# Design review: a minibinder against a Nephila pilipes peptidase A2 domain

The site on the peptidase A2 domain-containing protein from Nephila pilipes posed a problem of mixed chemistry. Aromatic and aliphatic side chains lay among acids, bases and exposed backbone, spread over strands, loops and a helical stretch. An 88-residue minibinder had to cover the nonpolar surface without leaving polar groups buried and unpaired.

Target sequence: MVINRLYLSDRTSRSKYLIDTGADVSVIPLTTASQHLPPASLQLFAANGTVISTYGQQLVTLDLGLRRVFKWPFIIAAVSQPIIGADFLRHYGLLVDIRHGRLWTR

Starting binder sequence: MLEVKATLLRAFKDSRVVALIAEDKKTGDIGMRIVQVDKDGNIIAKLYSSQNPTLAKKLKKAYKILKKEGFFKDLFKGKEGEKKVLVN

A model of the two together, with the target as the first chain:
């Protein structure tokens, strides 16, 4: 019943990433610098079936305070916040610890 | 030669969502292809494709190898959802 959402800050950009094991792919929102990008043909779908437009990908280097730096090709999408999804978590073997509000490696 | 890791992301009753991931060690670029497949391994949705054309081509080859080897059919039999293949 306590906190059941996990956010981690990227120390480089100071952006907060929602950790969402229910999201298949990791996404970042359009920024002012990327708003000129045309929509790509790839569409994503939210859990409620709403279509989410995409605009390309960006290789992002993240420092999440886990004693390493992570690189990941985030999809640029019409979302309100950056999300680290199952693709990232499984690739790096990261486990979600909701009780302590953290990620950890095996 | 490129090592591609296939990882099961999500299971639905009649489909599976799979990520194919590879790193080009020379450039540090990471390619990813995410597909939703049916029981026979046929693609029913293309959810993500790398914008790097070289990696995208090799990830398509990896899909074909995995399909021929029965990886996608095995996902419906409760087998482990991770496999590495080599693509040239």
């Amino acid at each position: 019943m306590v906190i059941n959402r996990l956010y981690l800050s990227d120390r480089t950009s100071r952006s907060k990433y929602l950790i969402d094991t229910g999201a298949d792919v990791s996404v970042i929102p359009l920024t002012t610098a990327s708003q000129h990008l045309p929509p790509a043909s790839l569409q994503l779908f939210a859990a409620n079936g709403t279509v989410i437009s995409t605009y390309g990908q960006q290789l992002v280097t993240l420092d999440l305070g886990l004693r390493r730096v992570f690189k990941w090709p985030f999809i640029i999408a019409a979302v309100s916040q950056p999300i680290i999804g199952a693709d990232f978590l499984r690739h790096y073997g990261l486990l979600v610890d909701i009780r302590h509000g953290r990620l950890w490696t095996r | 030669m490129l090592e591609v890791k296939a990882t099961l992301l999500r299971a639905f009753k009649d489909s599976r969502v799979v990520a194919l991931i590879a790193e080009d060690k020379k450039t540090g670029d990471i390619g990813m292809r995410i597909v939703q497949v049916d029981k026979d391994g046929n693609i029913i949705a293309k959810l993500y494709s790398s914008q790097n054309p070289t990696l995208a081509k090799k990830l398509k080859k990896a899909y074909k190898i995995l399909k021929k080897e029965g990886f996608f059919k095995d996902l419906f039999k409760g087998k482990e959802g991770e496999k590495k293949v080599l693509v040239n």

All structures and binding changes described here were computed, and none was measured.

In the starting model, binder Ile21, Ile30 and Met32 gathered around target Trp72 and Pro73. On the binder's first strand, Leu9 rested against target Asp24 and Asp87, and Arg10 formed a salt bridge with that same Asp24. Binder loop residues Tyr48 and Gln51 met the target around Gln57.

## K5L

K5L was predicted to be highly detrimental to binding. Binder Lys5, on the first strand, had only grazed target Arg90 and His91, yet with leucine the binder could not be placed reliably. Such slight contacts did not explain so large a loss, and the starting sequence remained the working design.

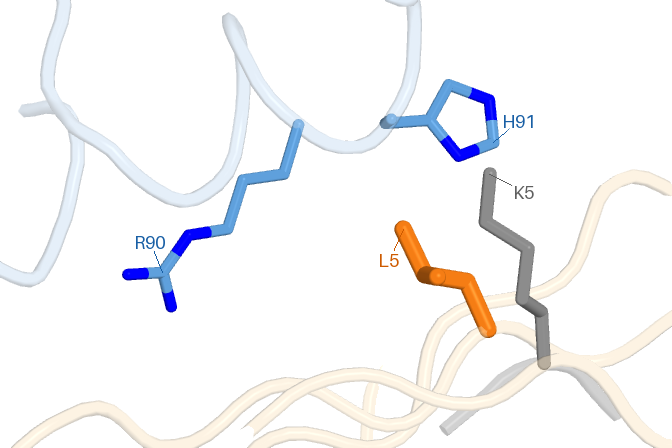
K5L beside target Arg90 and His91, with the old side chain in gray, the new one in orange and target residues in blue. The close-ups each come from a single predicted structure, whose polar contacts are dashed; the text counts only contacts that most of the models share.

## I21T

For the binder carrying I21T, modelled association was on par with the working design. On the second strand, Ile21 had lain against target Trp72 and His91. Threonine kept the tryptophan contact and hydrogen-bonded to the histidine, perhaps offsetting its smaller nonpolar surface. Isoleucine was retained.

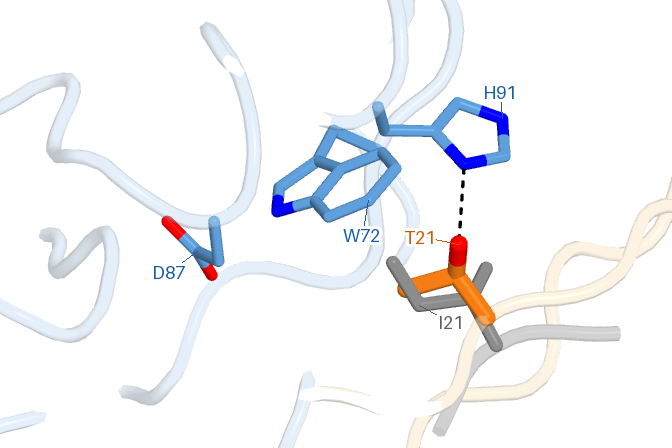
I21T with target Trp72, Asp87 and His91.

## M32V

The predicted interface with M32V was better than that of the working design. On the third strand, Met32 had touched target Trp72 and Asp87, whereas valine sat against Trp72 and Pro73. A short, branched side chain suits a strand, and in this pose it may have benefited from exchanging an acidic neighbor for a nonpolar one. M32V was carried forward.

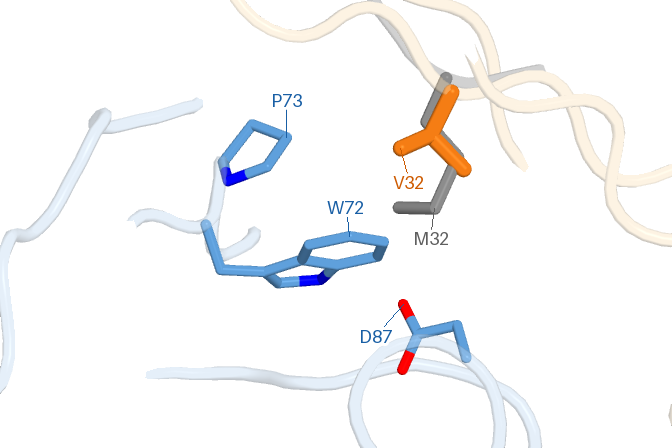
M32V with target Trp72, Pro73 and Asp87.

## A19Q

The A19Q variant's computed affinity sank below that of the working design. Ala19, on the second strand, had made no lasting contact. Glutamine reached target Trp72 and Asp87 and hydrogen-bonded to the latter's backbone. Meanwhile, binder Thr7 gained contact with target Arg90, and binder Leu9 lost target Ala86. Accommodating the longer side chain may have disturbed the first strand, and the mutation was set aside.

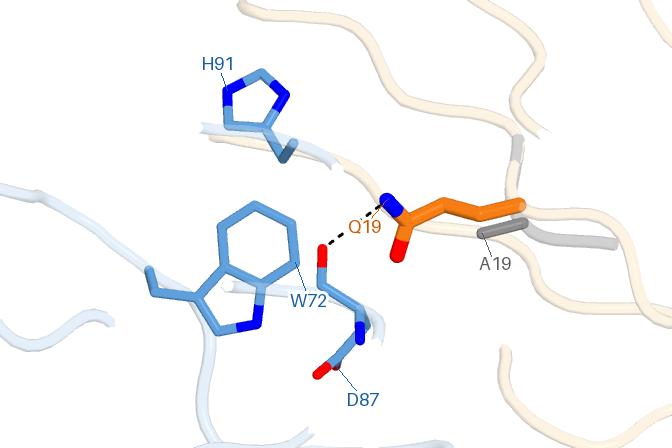
A19Q with target Trp72, Asp87 and His91.

## S50Y

With S50Y in place, the binder was predicted to fall far short of the working design. Ser50, in a binder loop, had lightly brushed target Gln57, and the tyrosine variant had no dependable bound arrangement. The ring may have been too bulky for this loop. Serine stayed.

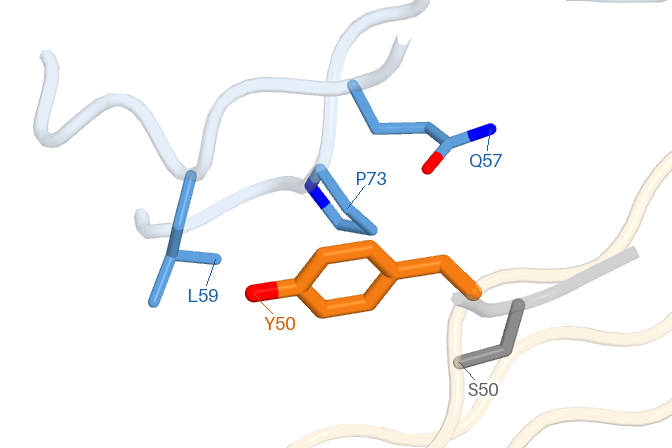
S50Y with target Gln57, Leu59 and Pro73.

## L9K

L9K was expected to weaken binding greatly. In the working design, Leu9 nestled among target Asp24, Ala86, Asp87 and Arg90, while lysine left the binder's placement uncertain. Despite the nearby acids, this spot probably favored compact nonpolar packing over a charge that is costly to strip of water. Leucine was kept.

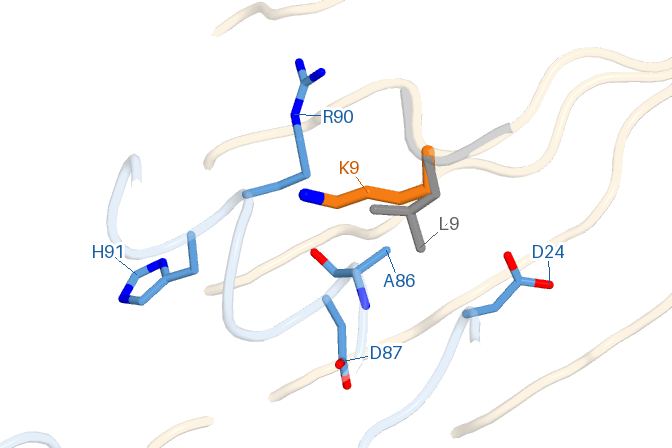
L9K laid onto the working design's pose, with target Asp24, Ala86, Asp87 and Arg90.

## I30L

For predicted binding, I30L was detrimental. On the third strand, Ile30 had contacted target Leu59, Lys71 and Pro73. Leucine kept the last two but exchanged Leu59 for Trp72. As these side chains are similarly nonpolar, shape or isoleucine's preference for strands probably made the difference. The working design was unchanged.

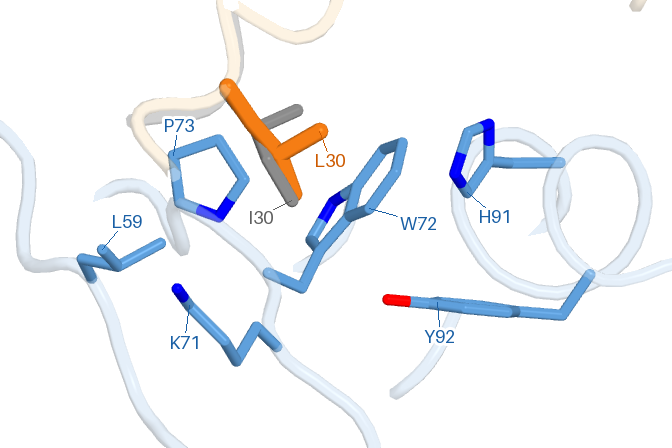
I30L with target Leu59, Lys71, Trp72 and Pro73.

## R10W, I21N and L47Q

For the binder carrying R10W, I21N and L47Q, modelled association was strongly disfavored. Binder Arg10 had paired with target Asp24 and bonded to the backbone of target Gly22. Binder Ile21 had covered target Trp72 and His91, while binder Leu47 lay at the interface's edge. No trustworthy complex emerged. Losing the salt bridge was a plausible cause, but the mutations could not be separated, and none was kept.

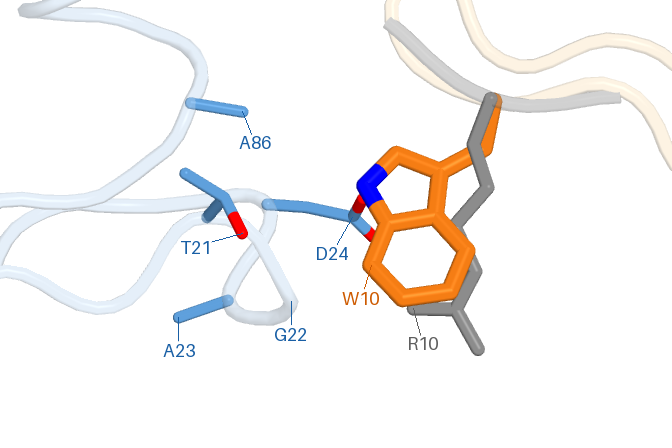
R10W laid onto the working design's pose, with target Gly22, Ala23 and Asp24.

## R10E, V17S and I21M

The computed interface with R10E, V17S and I21M was far worse than that of the working design. Again the binder had no clear placement. Glutamate replacing binder Arg10 might have repelled target Asp24, although changing binder Val17, which had skimmed that acid, or Ile21, beside target Trp72, could also have contributed. All three were dropped.

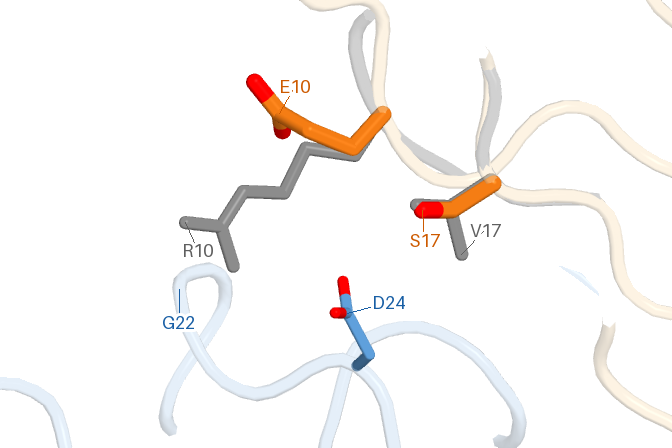
R10E and V17S laid onto the working design's pose, with target Gly22 and Asp24.

## L47D

The L47D variant's predicted affinity rose far above that of the working design. Leu47, in a binder loop, had made only glancing contact with target Asp24, Leu42 and Leu44, and aspartate found no stable partner. The benefit therefore seemed indirect. Binder Lys46 gained a salt bridge with target Asp24, and binder Arg10 and Tyr48 settled against target Gly22 and Leu42, respectively.

These gains apparently outweighed the loss of Tyr48's hydrogen bond to the backbone of target Pro73 and of binder Gln51's contact with target Gly56. Aspartate may also have suited the loop better than a poorly buried leucine. L47D was carried forward.

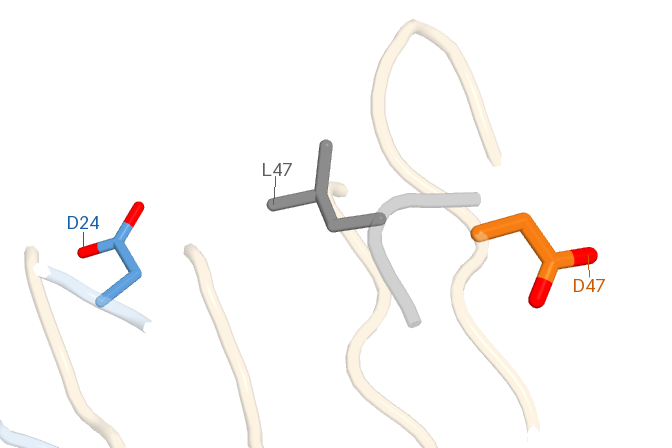
L47D with target Asp24.

## V32M

With V32M in place, the modelled binder underperformed the working design by a wide margin. Val32 had sat against target Trp72 and Pro73. With methionine the pose shifted, so that the residue lay against target Pro73 and Ile75 and bonded through its backbone to target Gln57.

Binder Phe12 reached target Phe45, and binder Thr27 and Asp29 engaged target Lys71. However, binder Leu9 left target Ala86 and Asp87, and binder Lys5 lost a hydrogen bond to the backbone of target His91. The new contacts may not have repaid this looser hold on the helical region. Valine stayed in the working design.

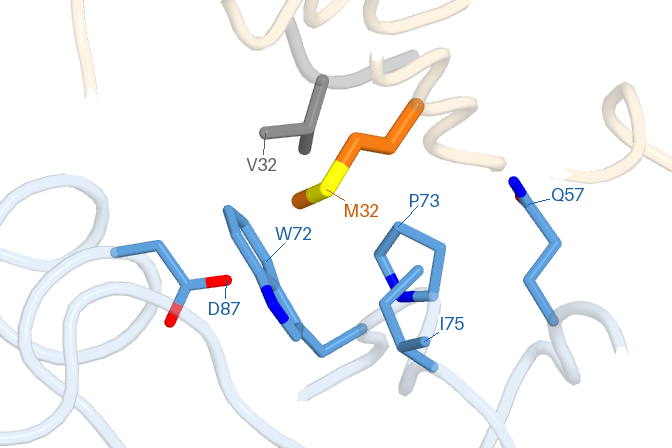
V32M with target Gln57, Trp72, Pro73 and Ile75.

## A19Q, G28E and V32M

Together, A19Q, G28E and V32M were expected to strengthen binding. The pose shifted again, with binder Met32 against target Gln57, Pro73 and Ile75, and with the same losses at binder Lys5 and Leu9. This time, binder Gln19 hydrogen-bonded to target Asp87. On the third strand, Glu28 formed a salt bridge with target Lys71, which glycine had scarcely reached. Binder Phe12, Glu23 and Ile34 also gained contacts with target Phe45, His91 and Leu42, respectively.

Since V32M alone had fared badly, one or both companions accounted for the recovery, perhaps by supplying polar partners for the shifted pose. A19Q had itself been unfavorable on an earlier background, so no single mutation could be credited. All three were carried forward.

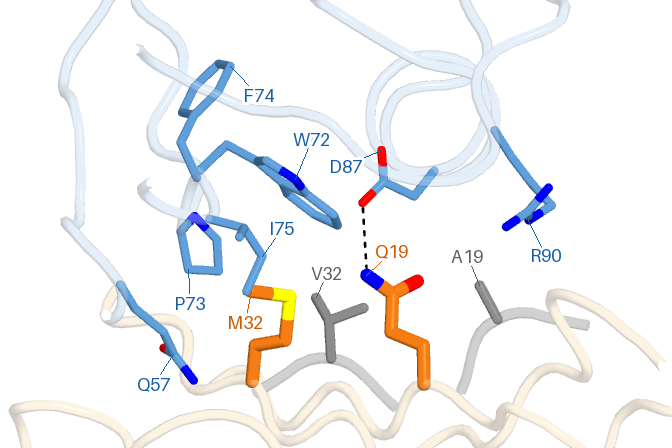
V32M and A19Q with target Gln57, Trp72, Pro73, Ile75 and Asp87.

## S49P

S49P was detrimental to computed binding. Serine and proline alike made only marginal contact with target Gln57. Elsewhere, binder Glu28, Lys46 and Asp47 lost polar links to target Lys71, Leu42 and Gln57, respectively, although binder Leu9, Arg10 and Glu23 gained packing. Proline's rigid backbone may have repositioned the loop, and it was not kept.

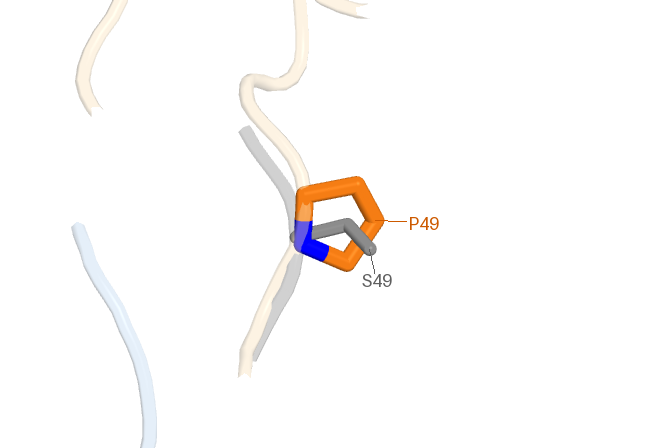
S49P, with no target residue close enough to be drawn.

## Q19M

For the binder carrying Q19M, predicted association was comparable to the working design. Methionine still touched target Asp87 but lacked glutamine's hydrogen bond, suggesting that the bond was dispensable. Binder Met32 exchanged packing against target Gln57 for Trp72, while binder Ile34 and Asp47 lost contact with target Val25 and Ile75. Glutamine was retained.

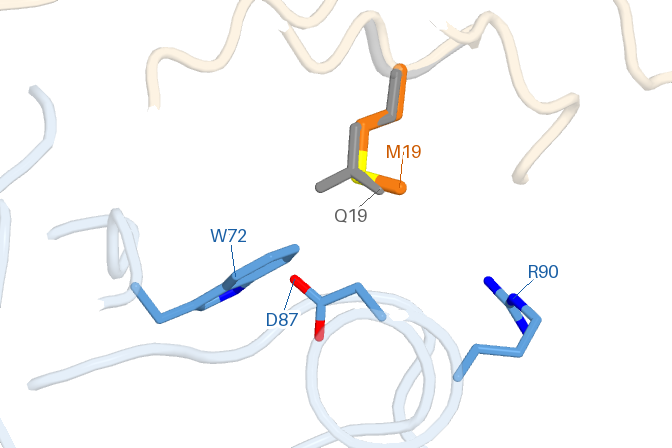
Q19M with target Trp72, Asp87 and Arg90.

## Q19R

The modelled interface with Q19R was far worse than that of the working design. Arginine replaced glutamine's hydrogen bond to target Asp87 with a salt bridge and bonded to the backbone of target Asp24. The binder's first strand gained packing, but its Glu28, Ile34 and Lys46 lost links to target Lys71, Val25 and Leu42, respectively. Fitting a long cation near target Arg90 may have cost more than the salt bridge returned. The mutation was dropped.

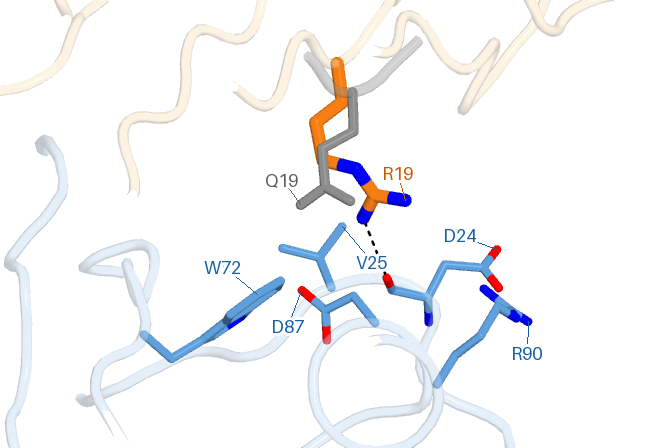
Q19R with target Asp24, Val25, Trp72, Asp87 and Arg90.

## Q19H, I34L and K46T

With Q19H, I34L and K46T, predicted affinity stayed level with the working design. Binder His19 leaned on target Trp72 instead of Asp87. On the third strand, Leu34 kept target Leu42 and Ile75 but lost Val25. On the fourth, Thr46 preserved lysine's hydrogen bonds to target Ser41 and Leu42, probably because they came from the binder's backbone. Offsetting effects could not be excluded, and the set was not adopted.

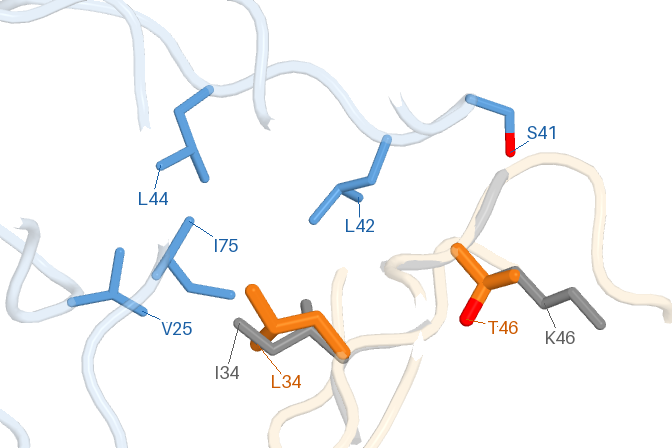
I34L and K46T with target Val25, Ser41, Leu42 and Ile75.

## Y48E

With Y48E in place, the binder was predicted to match the working design. Tyr48 had covered target Pro39, Ala40, Tyr55 and Gly56 and hydrogen-bonded to target Gln57 and the backbone of Pro38. Glutamate made no persistent contact, and binder Glu28, Lys46 and Gln51 also lost polar links. Binder Asp47 newly engaged target Gly56, but the contacts did not fully explain the tolerance. Tyrosine stayed.

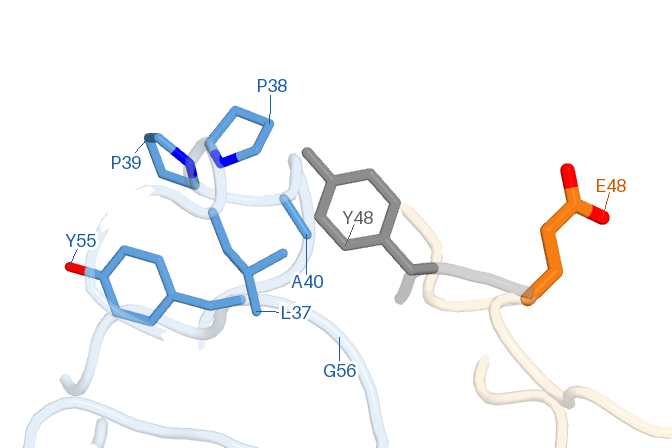
Y48E with target Pro38, Pro39, Ala40, Tyr55 and Gly56.

## Y48S

Y48S was expected to leave binding about the same. Serine gave up the ring's contacts but still bonded through its backbone to target Gln57. Binder Leu9 gained target Val25, while binder Glu28 lost its salt bridge with target Lys71. As with Y48E, the ring seemed less important than its contacts implied. The working design was unchanged.

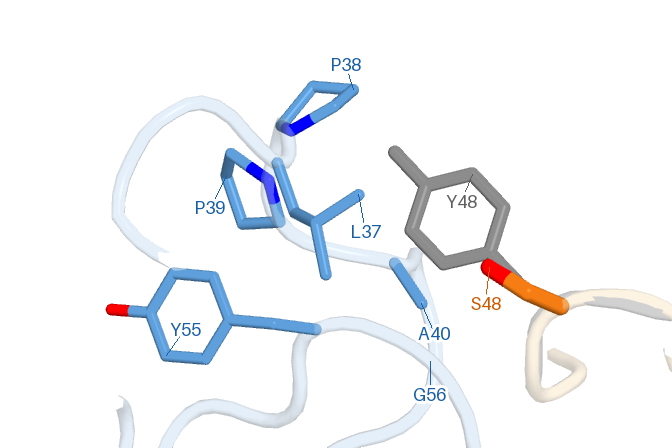
Y48S with target Pro38, Pro39, Ala40, Tyr55 and Gly56.

## The resulting design: A19Q, G28E and L47D

The best design overall was the variant that added A19Q, G28E and V32M to the L47D background, returning position 32 to its starting methionine. Its predicted binding was far better than that of the start, and its interface was modelled with confidence.

Final binder sequence: MLEVKATLLRAFKDSRVVQLIAEDKKTEDIGMRIVQVDKDGNIIAKDYSSQNPTLAKKLKKAYKILKKEGFFKDLFKGKEGEKKVLVN

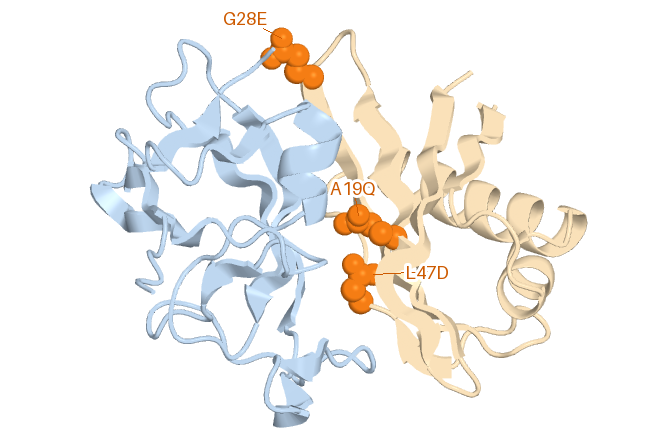
The whole final complex, with the target in pale blue, the binder in pale orange and side chains that differ from the start as orange spheres.

## What the predictions favored

The predictions favored a nonpolar center, with binder Ile21, Ile30, Met32 and Ile34 covering target Trp72, Pro73, Ile75, Val25 and Leu42. In the earlier pose, position 30 preferred isoleucine to leucine, and position 21 tolerated threonine. Position 32 depended on context: valine beat methionine in both direct comparisons, and methionine came out ahead only alongside Gln19 and Glu28.

Around that center, the favored binder kept Leu9 and Arg10 by target Asp24 and carried aspartate at loop position 47. Position 19, facing target Asp87 in the shifted pose, accepted uncharged glutamine or methionine. Binder position 46 held target Ser41 and Leu42 through its backbone, and position 48 needed no aromatic ring. The salt bridge from binder Glu28 could be lost without evident cost.

The predictions argued against leucine at binder position 5, a positive charge at 9 or 19, proline at 49 and tyrosine at 50. Replacing Arg10 also looked risky, although it was changed only alongside other residues.